Nanobody replacements against phosphoribosyl-ATP pyrophosphatase

The target is a bacterial phosphoribosyl-ATP pyrophosphatase, an enzyme of histidine biosynthesis. The binder is a nanobody, numbered sequentially along its chain. Every structure and every outcome described here is a computer prediction, not a laboratory measurement.

Target sequence: MDDTLKKLYQVVISRKEQPQEGSYTCYLFEKGLDKILKKVGEECAETIIAAKNGVQADTVGEISDLIYHLTVMMVQQGIPLEAVMEELEHRSQKIGNLKQFHVSDHNT
Starting nanobody sequence: QVQLQESGGGLVQAGGSLRLSCAVSGIRLDKALMYWYRQAPGKQRELVAIIPDEDEIKYADSAKGRFTISRDNTKNTVYLQMDNLKPEDTAVYYCNAPRTLYQYWGQGTQVTVSS

Here is the predicted structure of the unmutated complex.
Amino acid sequence: MDDTLKKLYQVVISRKEQPQEGSYTCYLFEKGLDKILKKVGEECAETIIAAKNGVQADTVGEISDLIYHLTVMMVQQGIPLEAVMEELEHRSQKIGNLKQFHVSDHNT
Amino acid sequence: QVQLQESGGGLVQAGGSLRLSCAVSGIRLDKALMYWYRQAPGKQRELVAIIPDEDEIKYADSAKGRFTISRDNTKNTVYLQMDNLKPEDTAVYYCNAPRTLYQYWGQGTQVTVSS
Repeated sequence: MDDTLKKLYQVVISRKEQPQEGSYTCYLFEKGLDKILKKVGEECAETIIAAKNGVQADTVGEISDLIYHLTVMMVQQGIPLEAVMEELEHRSQKIGNLKQFHVSDHNT
Repeated sequence: QVQLQESGGGLVQAGGSLRLSCAVSGIRLDKALMYWYRQAPGKQRELVAIIPDEDEIKYADSAKGRFTISRDNTKNTVYLQMDNLKPEDTAVYYCNAPRTLYQYWGQGTQVTVSS
């Protein structure tokens, strides 16, 4: 079971560790954190615009570009993908715990 | 959706000039990193010039002082002005647009410099 986000993260790491001429990802790492953060902000704005315009294919494209740039940011800052996924999983367990508390309130 | 189309190549005598154009669709040039490459027969493709969206333009050593990369964002077109051409500049010239993990290439335009 392949995980597309894991594959994306690994490709971005490989661009940082094995630079390739002409690579946009390598260009972002060469420019550094401020450039990467600017691109994250720009893609977030483009996502908002696409969502307001209501063309689903465009919105999917902008979300994908945002996820890509967030992934570059994570690699630049040494944030493991697993750390983000574990936080999301932890939040999912809280949802289940709330359901269990609700059921316990009704048991005698 | 991104398409690149080069034009402006041809036959020119040594010492002459040509201006290459790269018409771009599907991407805004003011947010794009754009390259010119060239490839002579039997040789590896080599970088000629880079025009970033908001950073310093860079040239290969073989192009410095003779070639000028530029863009017109209203026409969505990138240019390569080539002056004082030499026979060793003979090649197919390609424009290139890297975007995220993809690279887009034009079909190329032939430049032939006669001695």

The starting design is modelled against a mostly helical face of the target, plus the short loop E21-G22-S23. In CDR1, binder K31 pairs with target E46, L33 packs on Y27, and Y35 rests on G22. In CDR2, P52 packs on target Y27, while the acids D53, E54 and D55 face the lysines K31, K35 and K38. In CDR3, P98 packs on target Y24, R99 pairs with D65, T100 and L101 pack on Y68, and L101 also reaches L8 and V11. Each trial below changes the template, meaning the best design so far.

1. Problem: T100 in CDR3 packs on target Y68. Can a longer polar side chain do more there, with T100->Q? Solution: Predicted binding is essentially unchanged, so the template stays. Q100 still packs on target Y68 and adds hydrogen bonds to D65 and, through its own backbone, to T25. The extra polar contacts perhaps only offset the cost of ordering a longer, more flexible side chain.

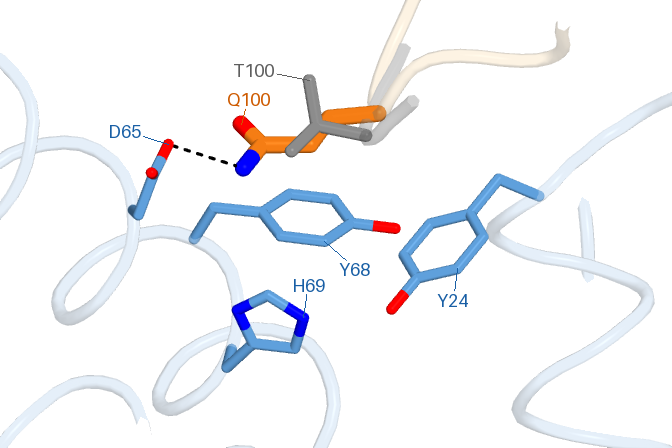
Close-up of T100->Q near target residues Y24, D65, Y68 and H69, with the old side chain in gray, the new one in orange and the target in blue. These views use one predicted model apiece and draw its polar contacts as dashes; the text goes by what most predictions agree on, which may be fewer bonds.

2. Problem: E54 in CDR2 forms salt bridges with target K35 and K38, while L29 in CDR1 has no steady contact. What do L29->V and E54->D do together? Solution: The pair is computed to be favorable, and it becomes the template. D54 now pairs with target K31, as does the neighboring E56, while V29 still touches nothing. The shorter acid may suit this lysine cluster better, though the trial cannot separate the two replacements.

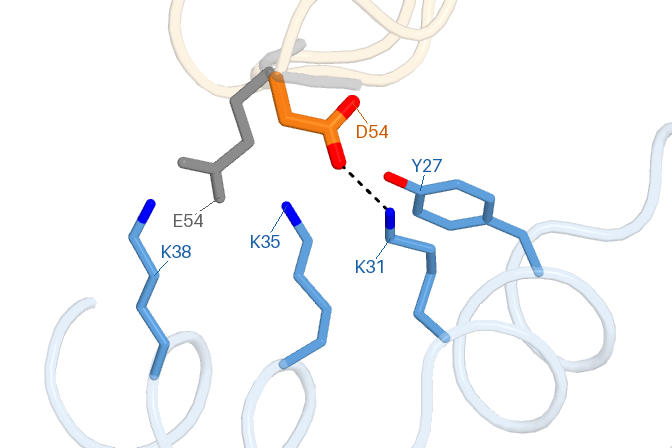
Close-up of E54->D near target residues Y27, K31, K35 and K38.

3. Problem: In the new template, T100 packs on target D65 and Y68. Would a greasy, branched side chain serve better, with T100->I? Solution: No, predicted binding is weaker and the template is kept. I100 packs on the same two residues, but binder Y35 loses its hydrogen bond to the backbone of G22 and L101 loses its packing on Y68. New salt bridges from R28, D53 and D54 do not make up for this. A purely hydrophobic side chain is probably a poor neighbor for the charged D65.

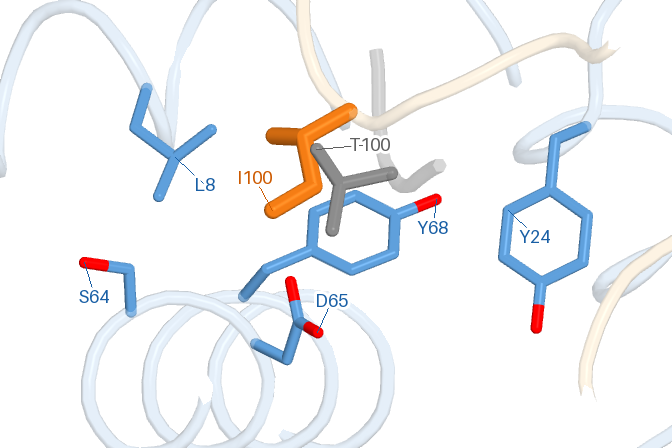
Close-up of T100->I near target residues L8, Y24, S64, D65 and Y68.

4. Problem: E56 in CDR2 pairs with target K31, and T100 packs on D65 and Y68. How does the template respond to E56->Y with T100->M? Solution: The combination is computed to be unfavorable, and the template stands. Y56 has no steady contact, and M100 packs where the threonine did. Losing a negative charge near target K31 may contribute, but the two effects are not separated.

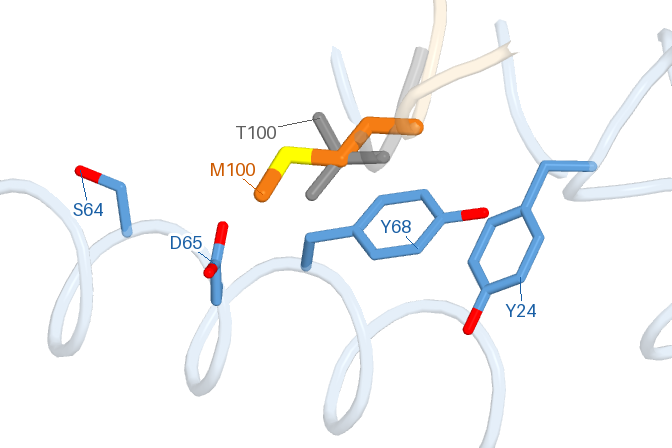
Close-up of T100->M near target residues Y24, S64, D65 and Y68.

5. Problem: P52 in CDR2 packs on target Y27, and its neighbor D53 pairs with K35 while lying close to the like-charged E42. What if they change together, P52->K and D53->W? Solution: Predicted binding is much weaker, and the template is unchanged. The model no longer places either new side chain with confidence. A likely reason is charge: the pair removes an acid and adds a base opposite a lysine-rich part of the target.

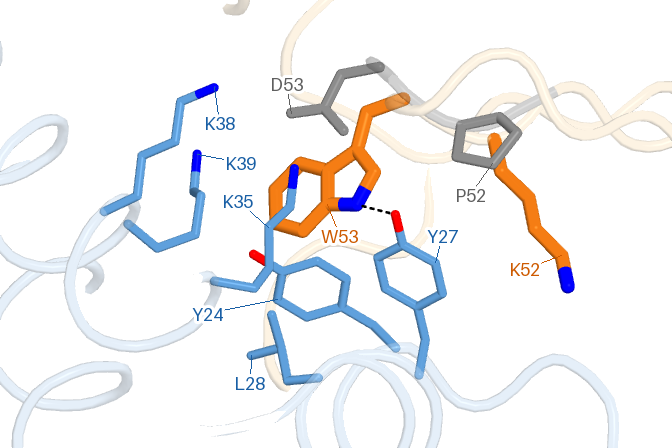
Close-up of P52->K and D53->W near target residues Y24, Y27, L28, K35, K38 and K39.

6. Problem: Y35 in CDR1 packs on target G22 and hydrogen-bonds to its backbone, P52 packs on Y27, and R99 in CDR3 pairs with E62 and D65. What follows from Y35->E, P52->F and R99->K? Solution: Weaker predicted binding, so the template remains. E35 still packs on target G22 but without the hydrogen bond, F52 still packs on Y27, and K99 keeps only D65. Binder P98 also loses its packing on Y24. The lost contacts fit the decline, but no single replacement can be blamed.

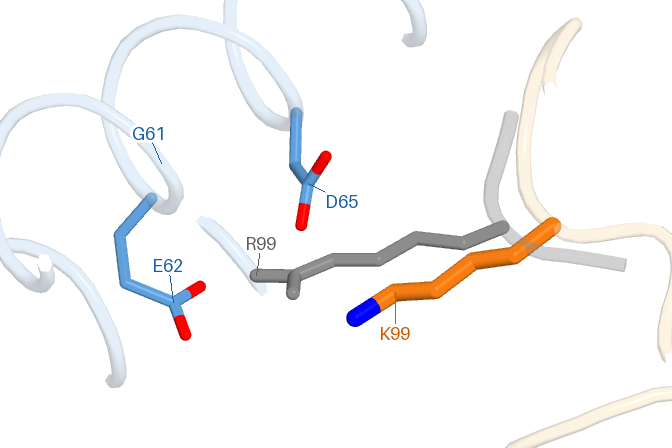
Close-up of R99->K near target residues G61, E62 and D65.

7. Problem: L33 in CDR1 packs on target Y24 and Y27, Y35 holds G22, and R99 pairs with E62 and D65. Can near-lookalikes stand in, with L33->I, Y35->F and R99->K? Solution: Together they are computed to be unfavorable, and the template holds. I33 keeps both tyrosines, K99 is left with only slight contact to target D65, and F35 has no steady contact. Phenylalanine lacks the hydroxyl that tyrosine used for its hydrogen bond, which may matter here, although binder Y37 picks up a similar bond to G22.

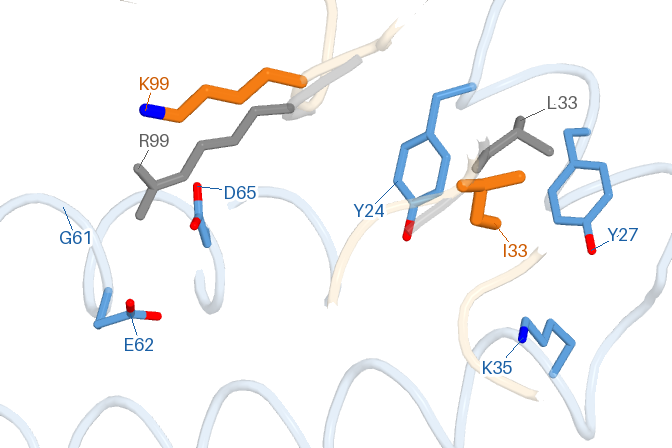
Close-up of L33->I and R99->K near target residues Y24, Y27, K35, G61, E62 and D65.

8. Problem: Y35 holds target G22, while D54 and E56 both pair with K31. What do Y35->W, D54->N and E56->D do? Solution: Predicted binding is weaker, and the template does not change. W35 packs on target G22 without the hydrogen bond, N54 makes only marginal contact with K35 and K38, and D56 has no steady contact. Asparagine carries no charge to offer a lysine, a plausible part of the loss, but the bundle hides each share.

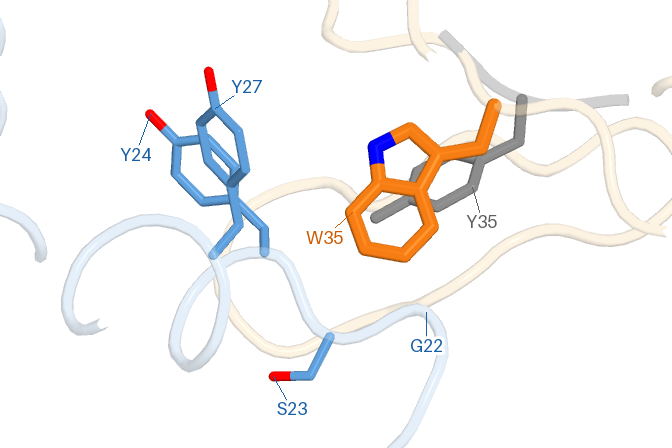
Close-up of Y35->W near target residues G22, S23, Y24 and Y27.

9. Problem: R99 pairs with target E62 and D65. What does R99->K do on its own? Solution: Very little: predicted binding is about level, and the template is retained. K99 keeps the salt bridge to target D65 and gives up E62. Binder K31 gains a pairing with E46 as Y35 loses its bond to G22. The positive charge survives the swap, which probably explains the tolerance.

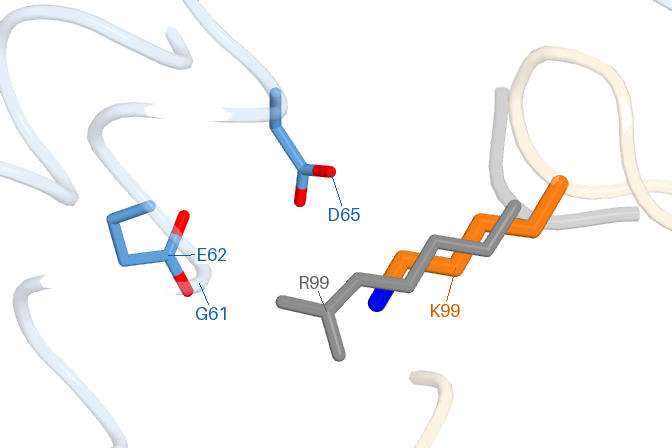
Close-up of R99->K near target residues G61, E62 and D65.

10. Problem: D54 pairs with target K31. Could an aromatic ring lie among the lysines instead, with D54->F? Solution: This is computed to be unfavorable, and the template stays. F54 packs on target K35 and K38, and binder D55 takes up the pairing with K31 while E56 drops it. Packing on lysines is likely a poor exchange for a negative charge facing them.

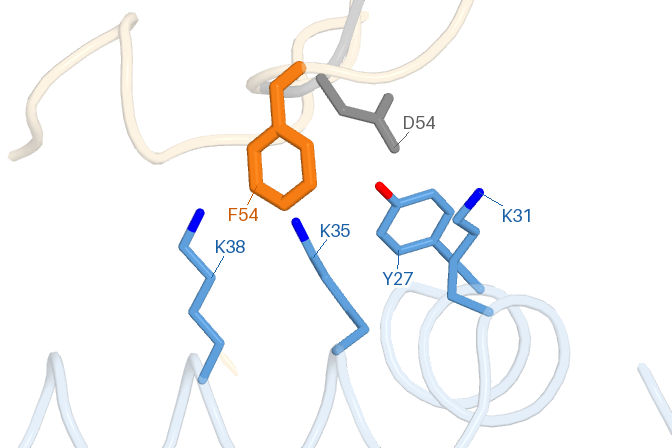
Close-up of D54->F near target residues Y27, K31, K35 and K38.

11. Problem: L33 packs on target Y24 and Y27. Would a third aromatic help, with L33->Y? Solution: Predicted binding is weaker, so the leucine is kept. Y33 packs on the same two tyrosines, and new polar contacts appear at binder R28, K31 and D54, while Q103 loses its hydrogen bond to the backbone of G22. The contacts do not clearly explain the drop; the larger side chain may simply fit less well.

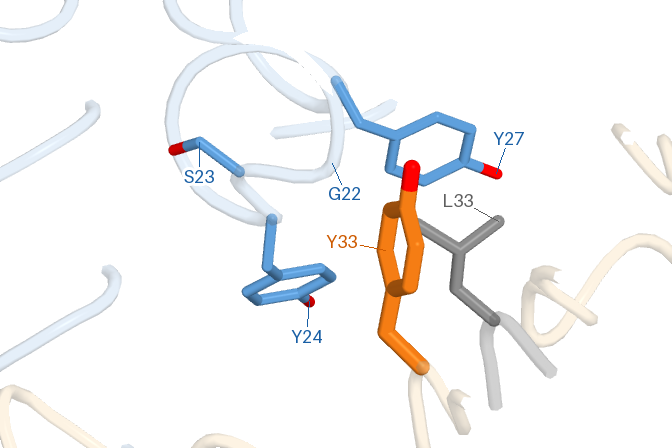
Close-up of L33->Y near target residues G22, S23, Y24 and Y27.

12. Problem: Y35 holds target G22, and D54 pairs with K31. What if the first shrinks and the second lengthens, Y35->S with D54->E? Solution: Predicted binding barely moves, and the template is left alone. S35 has no steady contact, while E54 pairs with target K35 and K38. Keeping the acid at 54 may offset the losses at 35, but the pair does not show this directly.

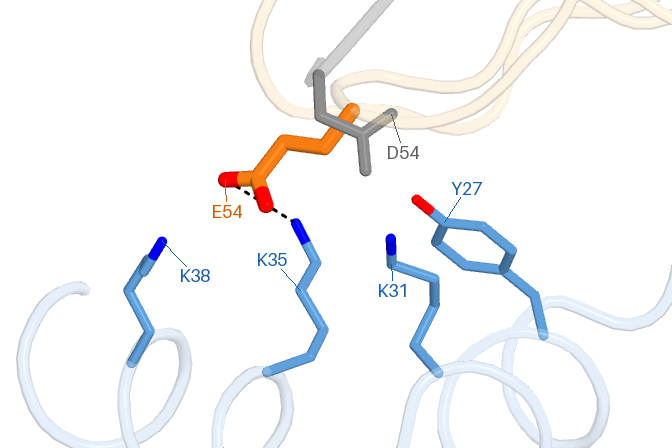
Close-up of D54->E near target residues Y27, K31, K35 and K38.

13. Problem: P98 in CDR3 packs on target Y24. What happens when it is cut back, P98->A? Solution: Predicted binding is much stronger, and this design becomes the template. A98 itself makes only faint contact with target G22 and Y24. Elsewhere, binder R28 pairs with E46 and K31 with E43 and E62, though Q103 loses its bond to G22. Alanine is smaller and lacks proline's rigid ring, so the loop may settle more easily.

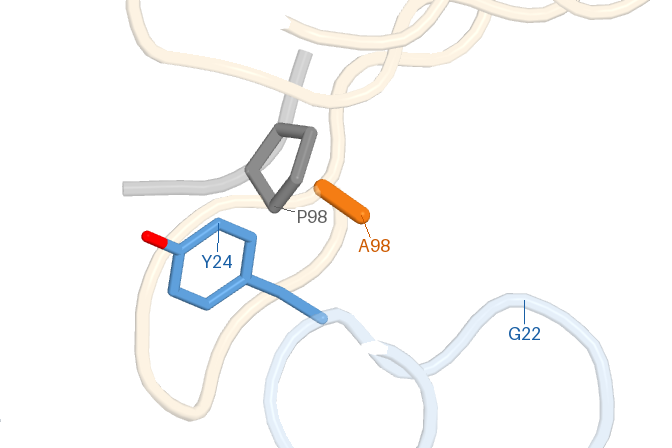
Close-up of P98->A near target residues G22 and Y24.

14. Problem: In this template, T100 packs on target Y68 and its backbone hydrogen-bonds to T25. How does T100->Q fare here? Solution: It is computed to be unfavorable, and the threonine remains. Q100 keeps both contacts and adds a hydrogen bond to target D65, but neighboring R99 loses its hydrogen bond and packing with Y24. The bulkier side chain may disturb its neighbor.

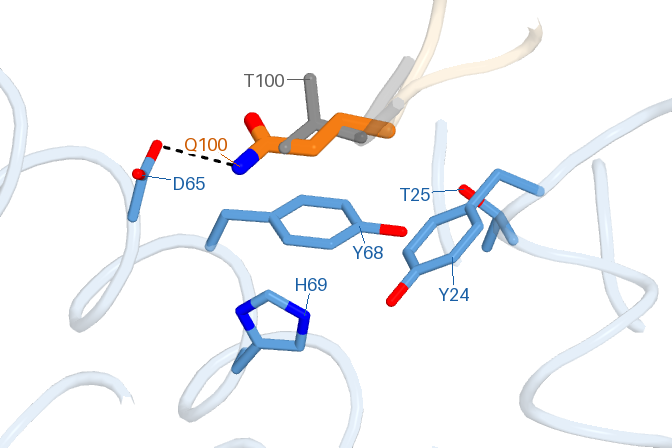
Close-up of T100->Q near target residues Y24, T25, D65, Y68 and H69.

15. Problem: D30 in CDR1 has no steady contact with the target. Does D30->Y create one? Solution: Hardly, and predicted binding is about the same, so the template carries on. Y30 only grazes target E46. Binder K31 now packs on E46, while R28 loses its salt bridge there, so one contact seems to replace another.

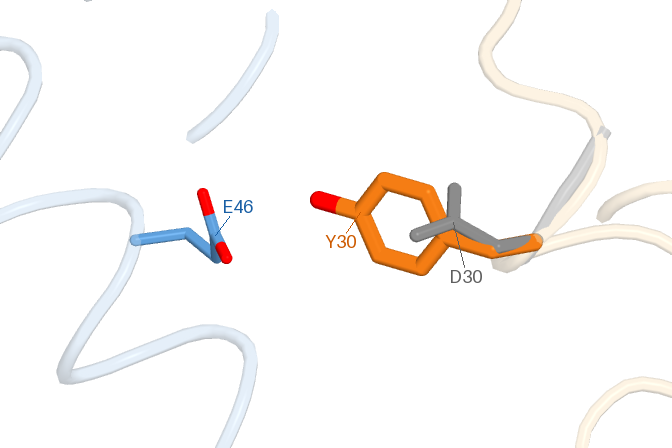
Close-up of D30->Y near target residue E46.

16. Problem: R28 in CDR1 pairs with target E46, and T100 packs on Y68 with a backbone hydrogen bond to T25. What do R28->K and T100->Q do together? Solution: Predicted binding is weaker, and the template is not replaced. K28 has no steady contact, and Q100 gains target D65 while R99 again loses Y24. Since T100->Q alone is unfavorable on this template, the cost of R28->K remains unclear.

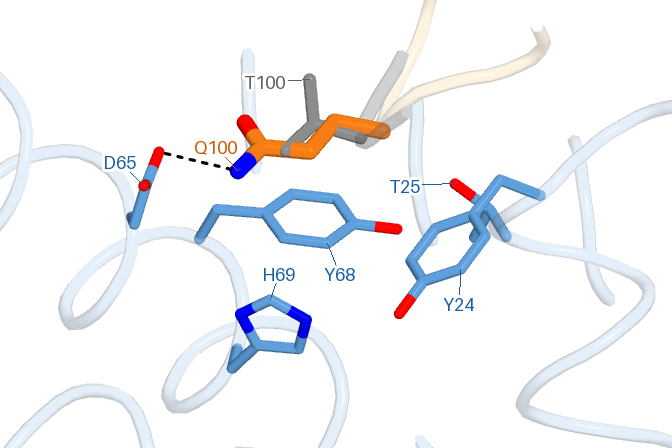
Close-up of T100->Q near target residues Y24, T25, D65, Y68 and H69.

17. Problem: R99 contacts target Y24 and pairs with E43 and D65, but lies close to the like-charged K39. E56 pairs with K31, and I57 in CDR2 touches nothing steadily. What do E56->D, I57->T and R99->F do? Solution: Predicted binding is stronger, and the trio becomes the template. F99 packs on target Y24, D65 and H69, D56 only brushes K31, and T57 has no steady contact. Binder D54 gives up Y27 and K35. Aromatic packing, and relief from K39, may favor F99, but the three replacements were not tested apart.

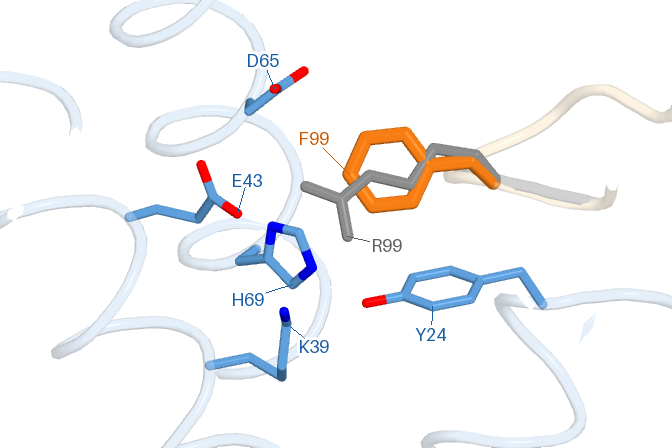
Close-up of R99->F near target residues Y24, K39, E43, D65 and H69.

The last template is the best design overall, with much stronger predicted binding than the start. It carries L29->V, E54->D, E56->D, I57->T, P98->A and R99->F.

Final nanobody sequence: QVQLQESGGGLVQAGGSLRLSCAVSGIRVDKALMYWYRQAPGKQRELVAIIPDDDDTKYADSAKGRFTISRDNTKNTVYLQMDNLKPEDTAVYYCNAAFTLYQYWGQGTQVTVSS

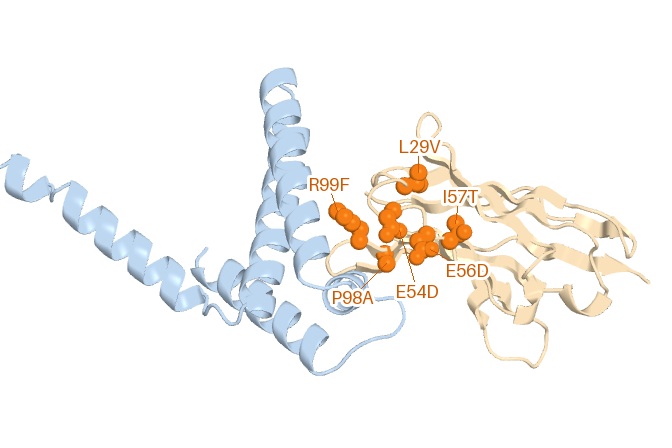
The whole final complex, with the target in pale blue, the binder in pale orange and the side chains that differ from the start as orange spheres.

What this target wants from a binder

The predictions favor a binder that answers the target's charges and tucks into its tyrosines. Opposite target K31 and K35, CDR2 should stay acidic: D53 and D54 carry this role, and phenylalanine at 54 is unfavorable on its own. P52 sits against target Y27, and changing it together with D53 is the most damaging step. Opposite the acids E43, E46, E62 and D65, CDR1 should offer positive charge, as R28 and K31 do, though K31 was never varied.

Position 33 favors leucine against target Y24 and Y27; tyrosine is worse, and isoleucine appeared only in a weaker bundle. Y35 bonds to G22 in the final model, but its replacements always came with others, and one such pair was neutral, so its importance is uncertain.

In CDR3, the clearest single gain is a small alanine at 98. Position 99 tolerates arginine or lysine, and phenylalanine looks promising within its bundle. Position 100 favors threonine: isoleucine is worse, methionine came in a weaker pair, and glutamine is neutral at first and unfavorable once A98 is present. L101 fills the greasy patch of target L8, V11 and Y68, and Q103 reaches the E21-G22 loop; neither was varied, so keeping them is the cautious choice. Above all, avoid removing acids that face the lysines, and avoid extra bulk at 33 and 100.